The surface this binder covers is made mostly of loops, which present prolines, cysteines and phenylalanines near a tryptophan on a strand, along with some polar and charged groups. It belongs to a YbhB/YbcL family Raf kinase inhibitor-like protein. Every structure and binding outcome here comes from computation, with nothing measured.

Target: MSFELKSSAFGEGQNIPKKYSCEGSDSSPDFSWGQPPAGTQEFVLIADDPDAPAGTWVHWVLYGIPGERRSLPEGISKGDQVSDGGVQGKNSFGFNGYGGPCPPHGKPHRYFFKLYALSKHLQATSPGMSKEQLLAAIQGAVLGETQLMGTFAR

Starting minibinder, 93 residues: MVFYAKLLLIFKSKNFVLLKVNFKGLSKEKRKEIIKKRLPSDEYEIELYGNNGDYGFYLIRFKKPKSEEEMKKIAEKVAKDLVKVLEEELKKQ

Folding the sequences together gives this model.
């Protein structure tokens, strides 16, 4: 209940609106969450699609989010830095920031937005970390995690 | 550079490649028109897979198994032909 990831754009298991996809403006959705575990210093957010034809496709890598944050605004700009704190890593398209759902026409894909609460500040604050590098860097420091899953088809 | 198309990744175990294309300000509608009309597909399918500003990312999925060398050769040919088509369309505007 307390550490639960939510969005005003879609609910758990619900369709992600076109606005946040390649069929719209490709904007990142907003997110909010409740009280994290005690001792939380920073957050990490990773969004990926395990249903992609290439295997798991990483859509968003976001780290260094300050521990006092309880939300992320809609429409975070692609690039290295997030206003109000945090940096963006490299997605599977090869750029820093959010790349929206764009599955091949057919069955819906599941898009998992996972938020990790960390017991420490990350030492590596350079933009452009991959999901794999980031997960290795946070090993042993995760106090809790929460996720929100949305679907998209075209 | 003006227009370019570049082979980004080869997924040989999945029989497809990813192509990155710089459309240099062309609208999403024009990009869709050009891709659909100009690139014949008896050997493969092409679908949009992502966007970033002037760039489009296209999945080329081969209809029959191809070696990595064959996929690379076909993808590089598609990339060159696409640049030629884009340059021709720009001259018409």
């Amino acid at each position: 209940m307390s550490f639960e990831l939510k969005s005003s754009a879609f609910g758990e298991g619900q369709n992600i609106p076109k606005k946040y996809s390649c069929e719209g403006s490709d904007s990142s959705p907003d997110f909010s969450w409740g009280q994290p575990p005690a001792g939380t210093q920073e957050f990490v957010l990773i969004a990926d699609d395990p249903d992609a034809p290439a295997g798991t496709w990483v859509h968003w890598v976001l780290y260094g989010i300050p521990g006092e944050r309880r939300s992320l605004p809609e429409g975070i700009s692609k690039g290295d830095q997030v206003s109000d704190g945090g940096v963006q890593g490299k997605n599977s398209f090869g750029f820093n920031g959010y790349g929206g759902p764009c599955p091949p026409h057919g069955k819906p894909h599941r898009y998992f937005f996972k938020l990790y609460a960390l017991s420490k500040h990350l030492q590596a604050t350079s933009p452009g970390m991959s999901k794999e590098q980031l997960l290795a860097a946070i090993q042993g420091a995760v106090l809790g995690e929460t996720q929100l899953m949305g679907t998209f088809a075209r | 550079m003006v227009f370019y198309a570049k082979l980004l990744l080869i997924f040989k175990s999945k029989n497809f490649v990813l192509l990155k294309v710089n459309f240099k300000g062309l609208s999403k509608e024009k990009r869709k028109e050009i891709i659909k009309k100009r690139l014949p597909s008896d050997e493969y399918e092409i679908e949009l897979y992502g966007n970033n500003g002037d760039y489009g990312f296209y999945l080329i999925r081969f209809k029959k198994p191809k070696s990595e060398e064959e996929m690379k050769k076909i993808a590089e040919k598609v990339a060159k032909d696409l640049v030629k088509v884009l340059e021709e369309e720009l001259k018409k505007q």

The binder's third strand brings Glu47, Leu48, Tyr49 and Asn52 to the target. Its other strands supply Phe11, Phe16, Leu18 and Phe57, and its first helix adds Lys28. Each mutant is compared with the reference, the best design so far.

## Mutant 1: positions 51 and 52

With asparagine 51 to glutamine and asparagine 52 to leucine, the binder is predicted to bind far less readily. Leu52 keeps its predecessor's contacts with target Lys78 and Phe95. Gln51 still grazes target Cys22 and Asp26 but no longer Lys78 or Phe95. These small shifts do not explain so large a loss.

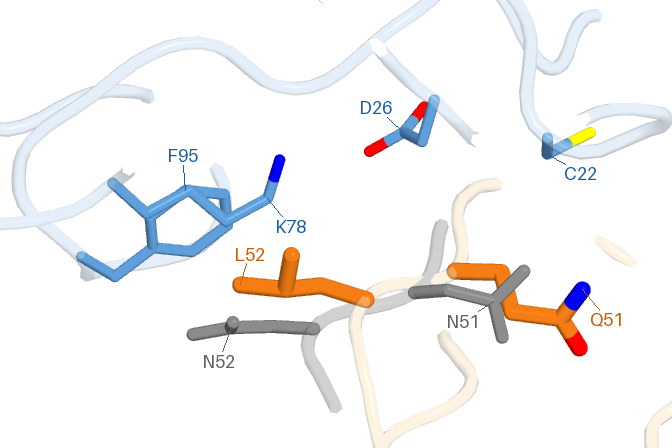
Asparagine 51 to glutamine and asparagine 52 to leucine (old side chains gray, new orange), with target Cys22, Asp26, Lys78 and Phe95 in blue. Each close-up shows one of several predicted models, with close polar atoms joined by dashes; the text goes by what most predictions agree on, which may be fewer bonds.

## Mutant 2: positions 48 and 52

Leucine 48 to proline with asparagine 52 to methionine is expected to weaken the complex greatly. No reliable bound arrangement emerges. Leu48 normally rests against target Cys22 and Cys102, and its backbone hydrogen-bonds to target Arg154. Proline suits strands poorly, but either substitution could be responsible.

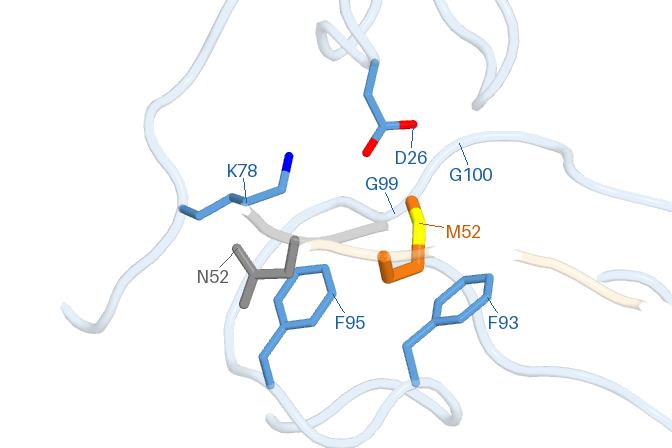
Asparagine 52 to methionine, near target Lys78, Phe93 and Phe95.

## Mutant 3: position 49

Tyrosine 49 to phenylalanine gives stronger predicted binding than the reference. Either ring nestles among target Pro53, Trp57, Phe93 and Pro104, so this nonpolar pocket may simply prefer not to bury a hydroxyl. Phe49 is carried forward.

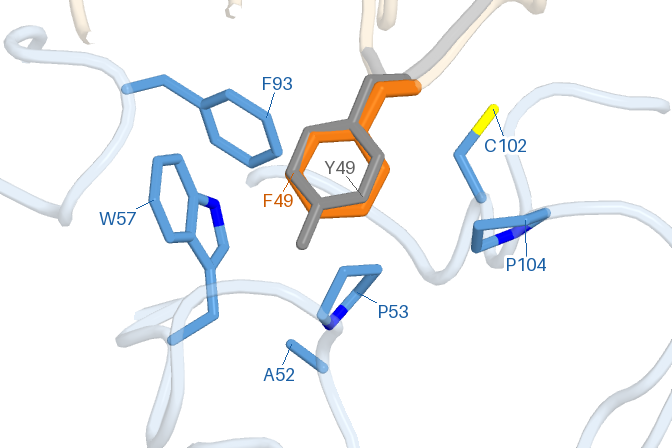
Tyrosine 49 to phenylalanine, among target Pro53, Trp57, Phe93 and Pro104.

## Mutant 4: positions 16 and 28

After phenylalanine 16 to glutamine and lysine 28 to alanine, the modelled binder engages much less readily. On the second strand, Phe16 covers target Pro53 and Ala54, whereas Gln16 only brushes Pro53. Ala28 gives up the lysine's hydrogen bonds to the target backbone at Cys22 and Gly24. Either loss could matter.

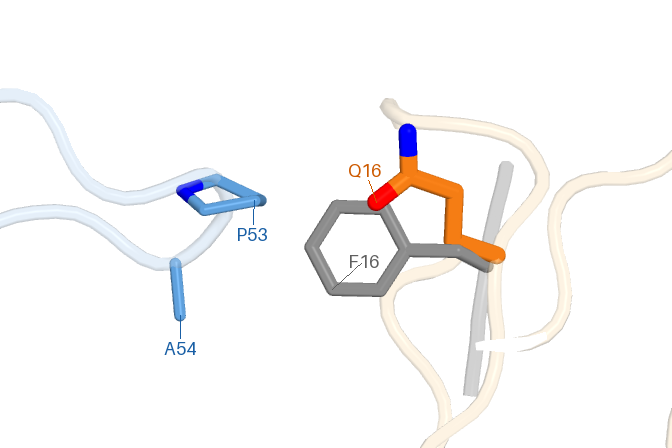
Phenylalanine 16 to glutamine, beside target Pro53 and Ala54.

## Mutant 5: positions 16 and 50

Phenylalanine 16 to valine with glycine 50 to valine is predicted to weaken the complex severely. The binder cannot be placed with confidence. Val16 may be too short to cover target Pro53 and Ala54, while Val50 may crowd target Phe93 and Cys102, which glycine just skims.

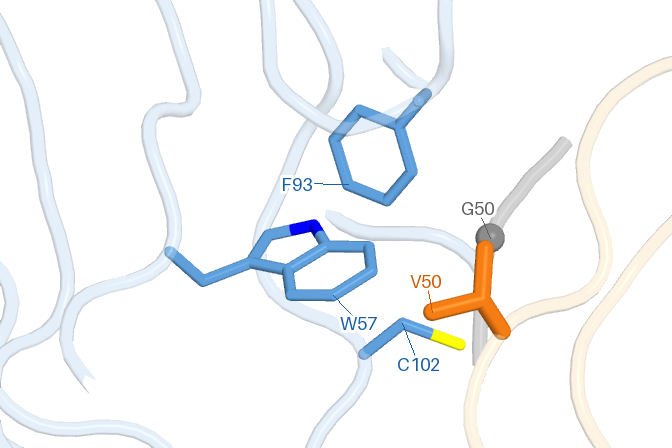
Glycine 50 to valine, near target Trp57, Phe93 and Cys102.

## Mutant 6: positions 52 and 61

Asparagine 52 to glutamine with arginine 61 to methionine yields stronger computed binding than the reference. Gln52 retains target Phe95 but leaves Lys78. On the fourth strand, Met61 settles against target Pro104, which arginine hardly touches, and binder Glu47 gains a salt bridge to target Arg154. A nonpolar partner plausibly suits the proline ring, though neither substitution can be credited alone. Both are kept.

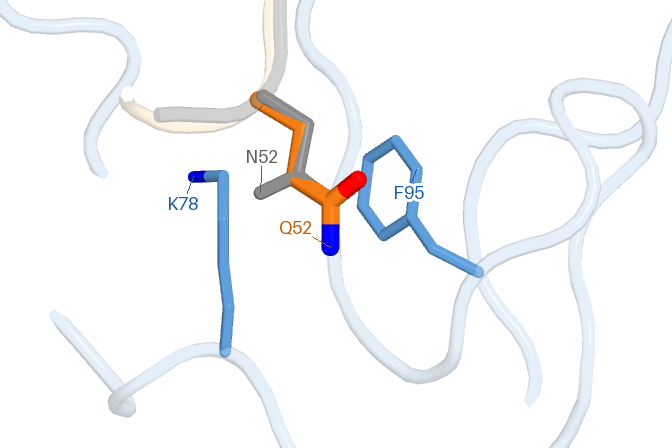
Asparagine 52 to glutamine, beside target Lys78 and Phe95.

## Mutant 7: positions 11 and 49

With phenylalanine 11 to lysine and phenylalanine 49 to asparagine, the binder is expected to bind far less readily. Its placement becomes uncertain. In the reference, Phe11 on the first strand lies against target Ala54 and Trp57, and Phe49 fills the pocket. Polar replacements probably match these nonpolar surfaces poorly.

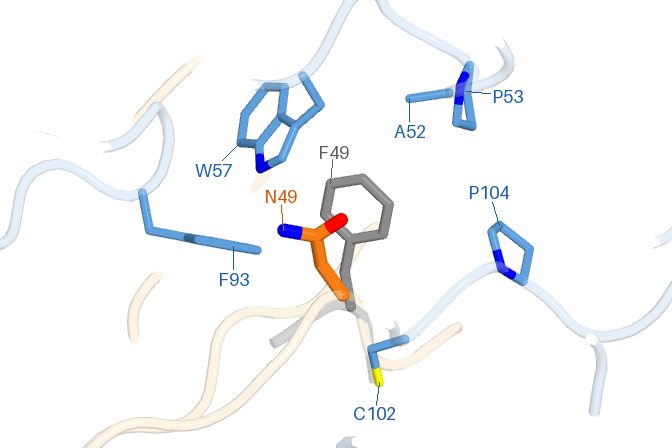
Phenylalanine 49 to asparagine, overlaid on the reference pose among target Pro53, Trp57, Phe93 and Pro104.

## Mutant 8: position 49

Phenylalanine 49 to methionine is predicted to weaken the complex greatly. Methionine keeps target Trp57 but loses Pro53, Phe93 and Pro104, and binder Met61 also parts from target Pro104. Hydrophobicity alone seems insufficient: the pocket apparently needs a broad, flat ring.

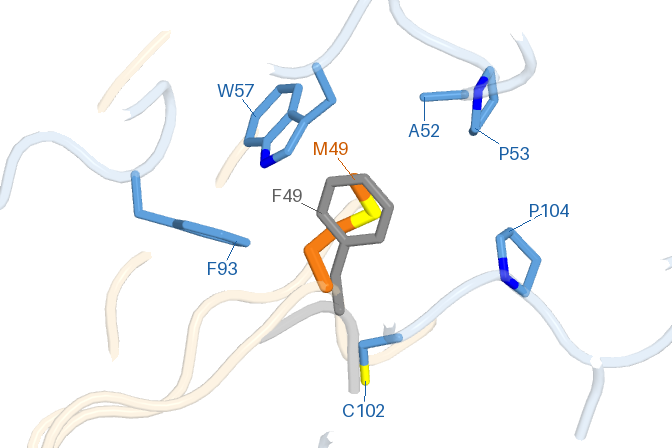
Phenylalanine 49 to methionine, among target Pro53, Trp57, Phe93 and Pro104.

## Mutant 9: position 48

Leucine 48 to proline, now alone, gives much weaker modelled binding than the reference. Pro48 keeps the backbone hydrogen bond to target Arg154 and leans on that residue, but abandons target Cys22 and Cys102. Neighbouring binder Glu47 loses its hold on target Pro104 and the His105 backbone, suggesting that proline also distorts the strand.

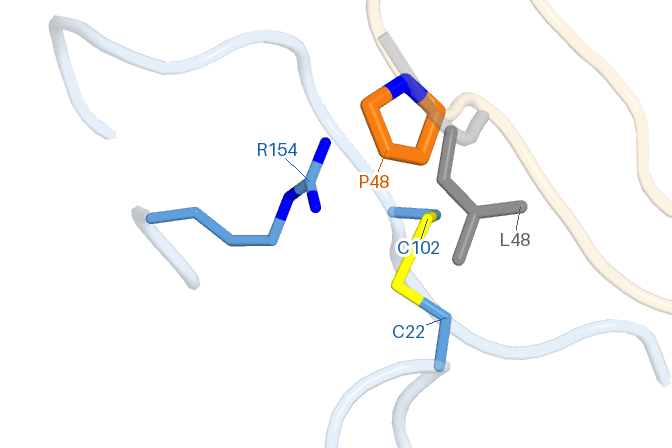
Leucine 48 to proline, near target Cys22, Cys102 and Arg154.

## Mutant 10: position 16

With phenylalanine 16 to methionine, the binder is predicted to bind more readily. In the current reference, Phe16 reaches only target Pro53, while methionine covers Ala54 as well. A flexible nonpolar chain may follow this loop better than a rigid ring. Met16 joins the reference.

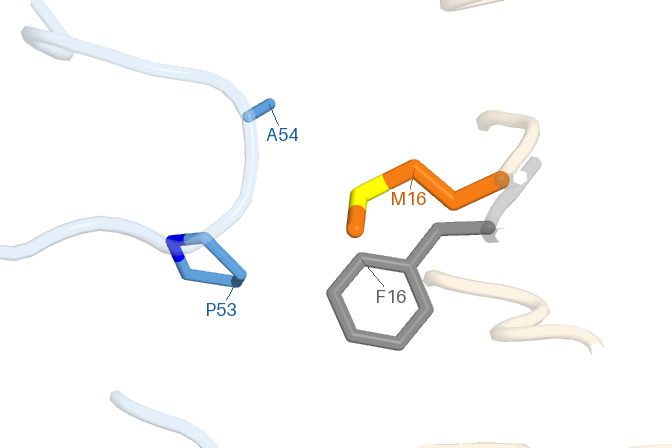
Phenylalanine 16 to methionine, beside target Pro53 and Ala54.

## Mutant 11: positions 11 and 47

Phenylalanine 11 to glutamine with glutamate 47 to histidine is expected to weaken the complex. Gln11 trades packing against target Ala54 and Trp57 for a hydrogen bond to the Ala54 backbone. His47 still meets target Pro104 but lacks glutamate's hydrogen bonds to target His105 and salt bridge to Arg154. New packing elsewhere, including binder Leu9 on target Trp57, apparently does not compensate.

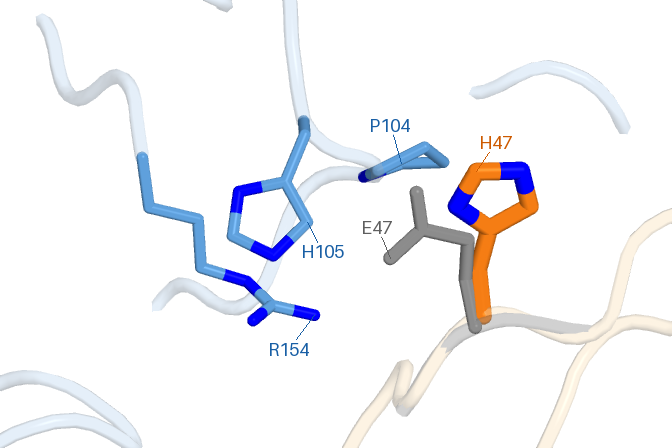
Glutamate 47 to histidine, near target Pro104, His105 and Arg154.

## Mutant 12: position 61

Methionine 61 to valine gives weaker computed binding than the reference. Methionine reaches target Pro104, whereas valine makes no lasting contact, so length probably matters. Binder Lys14 and Leu59 also lose target Ala54 and Pro53, respectively.

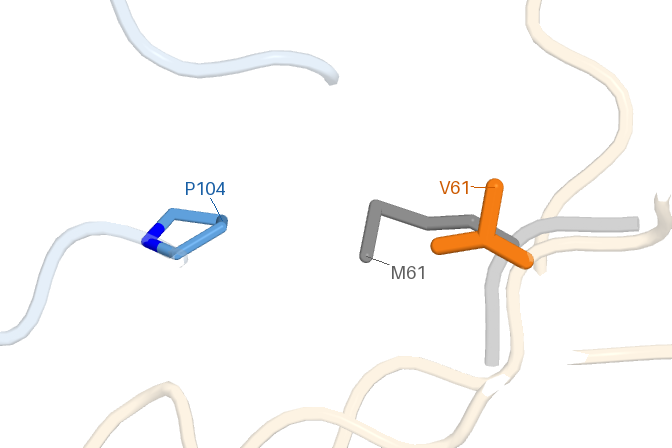
Methionine 61 to valine, near target Pro104.

## Mutant 13: position 50

After glycine 50 to tyrosine, the binder is predicted to bind far less readily. There is no dependable model of the complex. Glycine lies close to target Phe93 and Cys102, probably leaving little room for a side chain, which would also fit the earlier mutant carrying Val50.

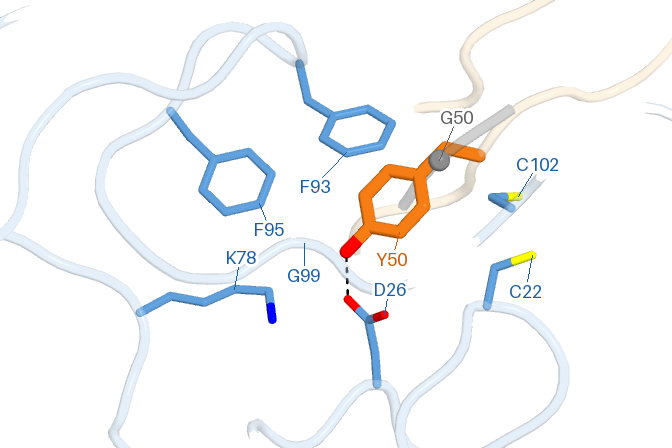
Glycine 50 to tyrosine, near target Cys22, Phe93, Phe95 and Cys102.

## Mutant 14: position 49

Phenylalanine 49 to arginine is expected to weaken the complex severely. The new contacts cannot be trusted, but the likely cost is exchanging a fitted ring for a charge among target Pro53, Trp57, Phe93 and Pro104.

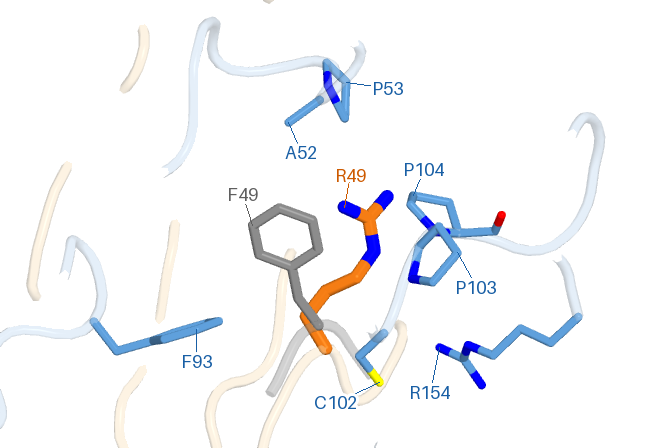
Phenylalanine 49 to arginine, overlaid on the reference pose near target Pro53, Phe93, Pro104 and Arg154.

## Mutant 15: position 16

Methionine 16 to tryptophan gives weaker predicted binding than the reference. Tryptophan keeps target Pro53 but exchanges Ala54 for Pro104. Binder Lys14 also shifts from target Ala54 to Pro53, and binder Leu59 loses that proline. The bulky ring may disturb the fit around this loop.

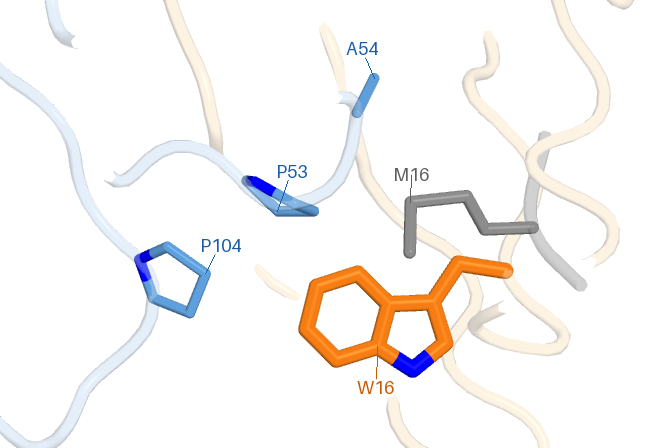
Methionine 16 to tryptophan, near target Pro53, Ala54 and Pro104.

## What the target wants

The best design is mutant 10, predicted to bind far better than the start. It carries tyrosine 49 to phenylalanine, asparagine 52 to glutamine, arginine 61 to methionine and phenylalanine 16 to methionine.

Final sequence: MVFYAKLLLIFKSKNMVLLKVNFKGLSKEKRKEIIKKRLPSDEYEIELFGNQGDYGFYLIMFKKPKSEEEMKKIAEKVAKDLVKVLEEELKKQ

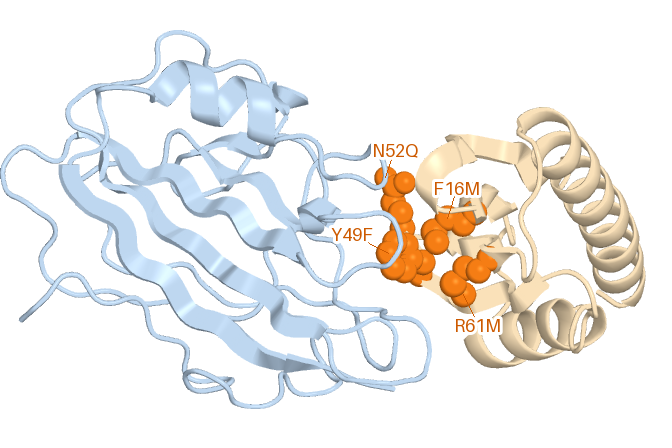
The final complex, with the target pale blue, the binder pale orange and the changed side chains as orange spheres.

The predictions favor an interface centred on the binder's third strand: phenylalanine at 49 in the nonpolar pocket, leucine at 48 against target Cys22 and Cys102, and glycine at 50 where space looks tight. Around this core they favor long, flexible, nonpolar side chains, with methionine at 16 over target Pro53 and Ala54 and at 61 against target Pro104.

The binder's aromatic Phe11, hydrogen-bonding Lys28, acidic Glu47 and polar Gln52 also look worth keeping, although that evidence comes only from paired substitutions. The predictions argue against proline at 48, a charged or nonaromatic residue at 49, bulk at 50, an oversized ring at 16 and a short side chain at 61.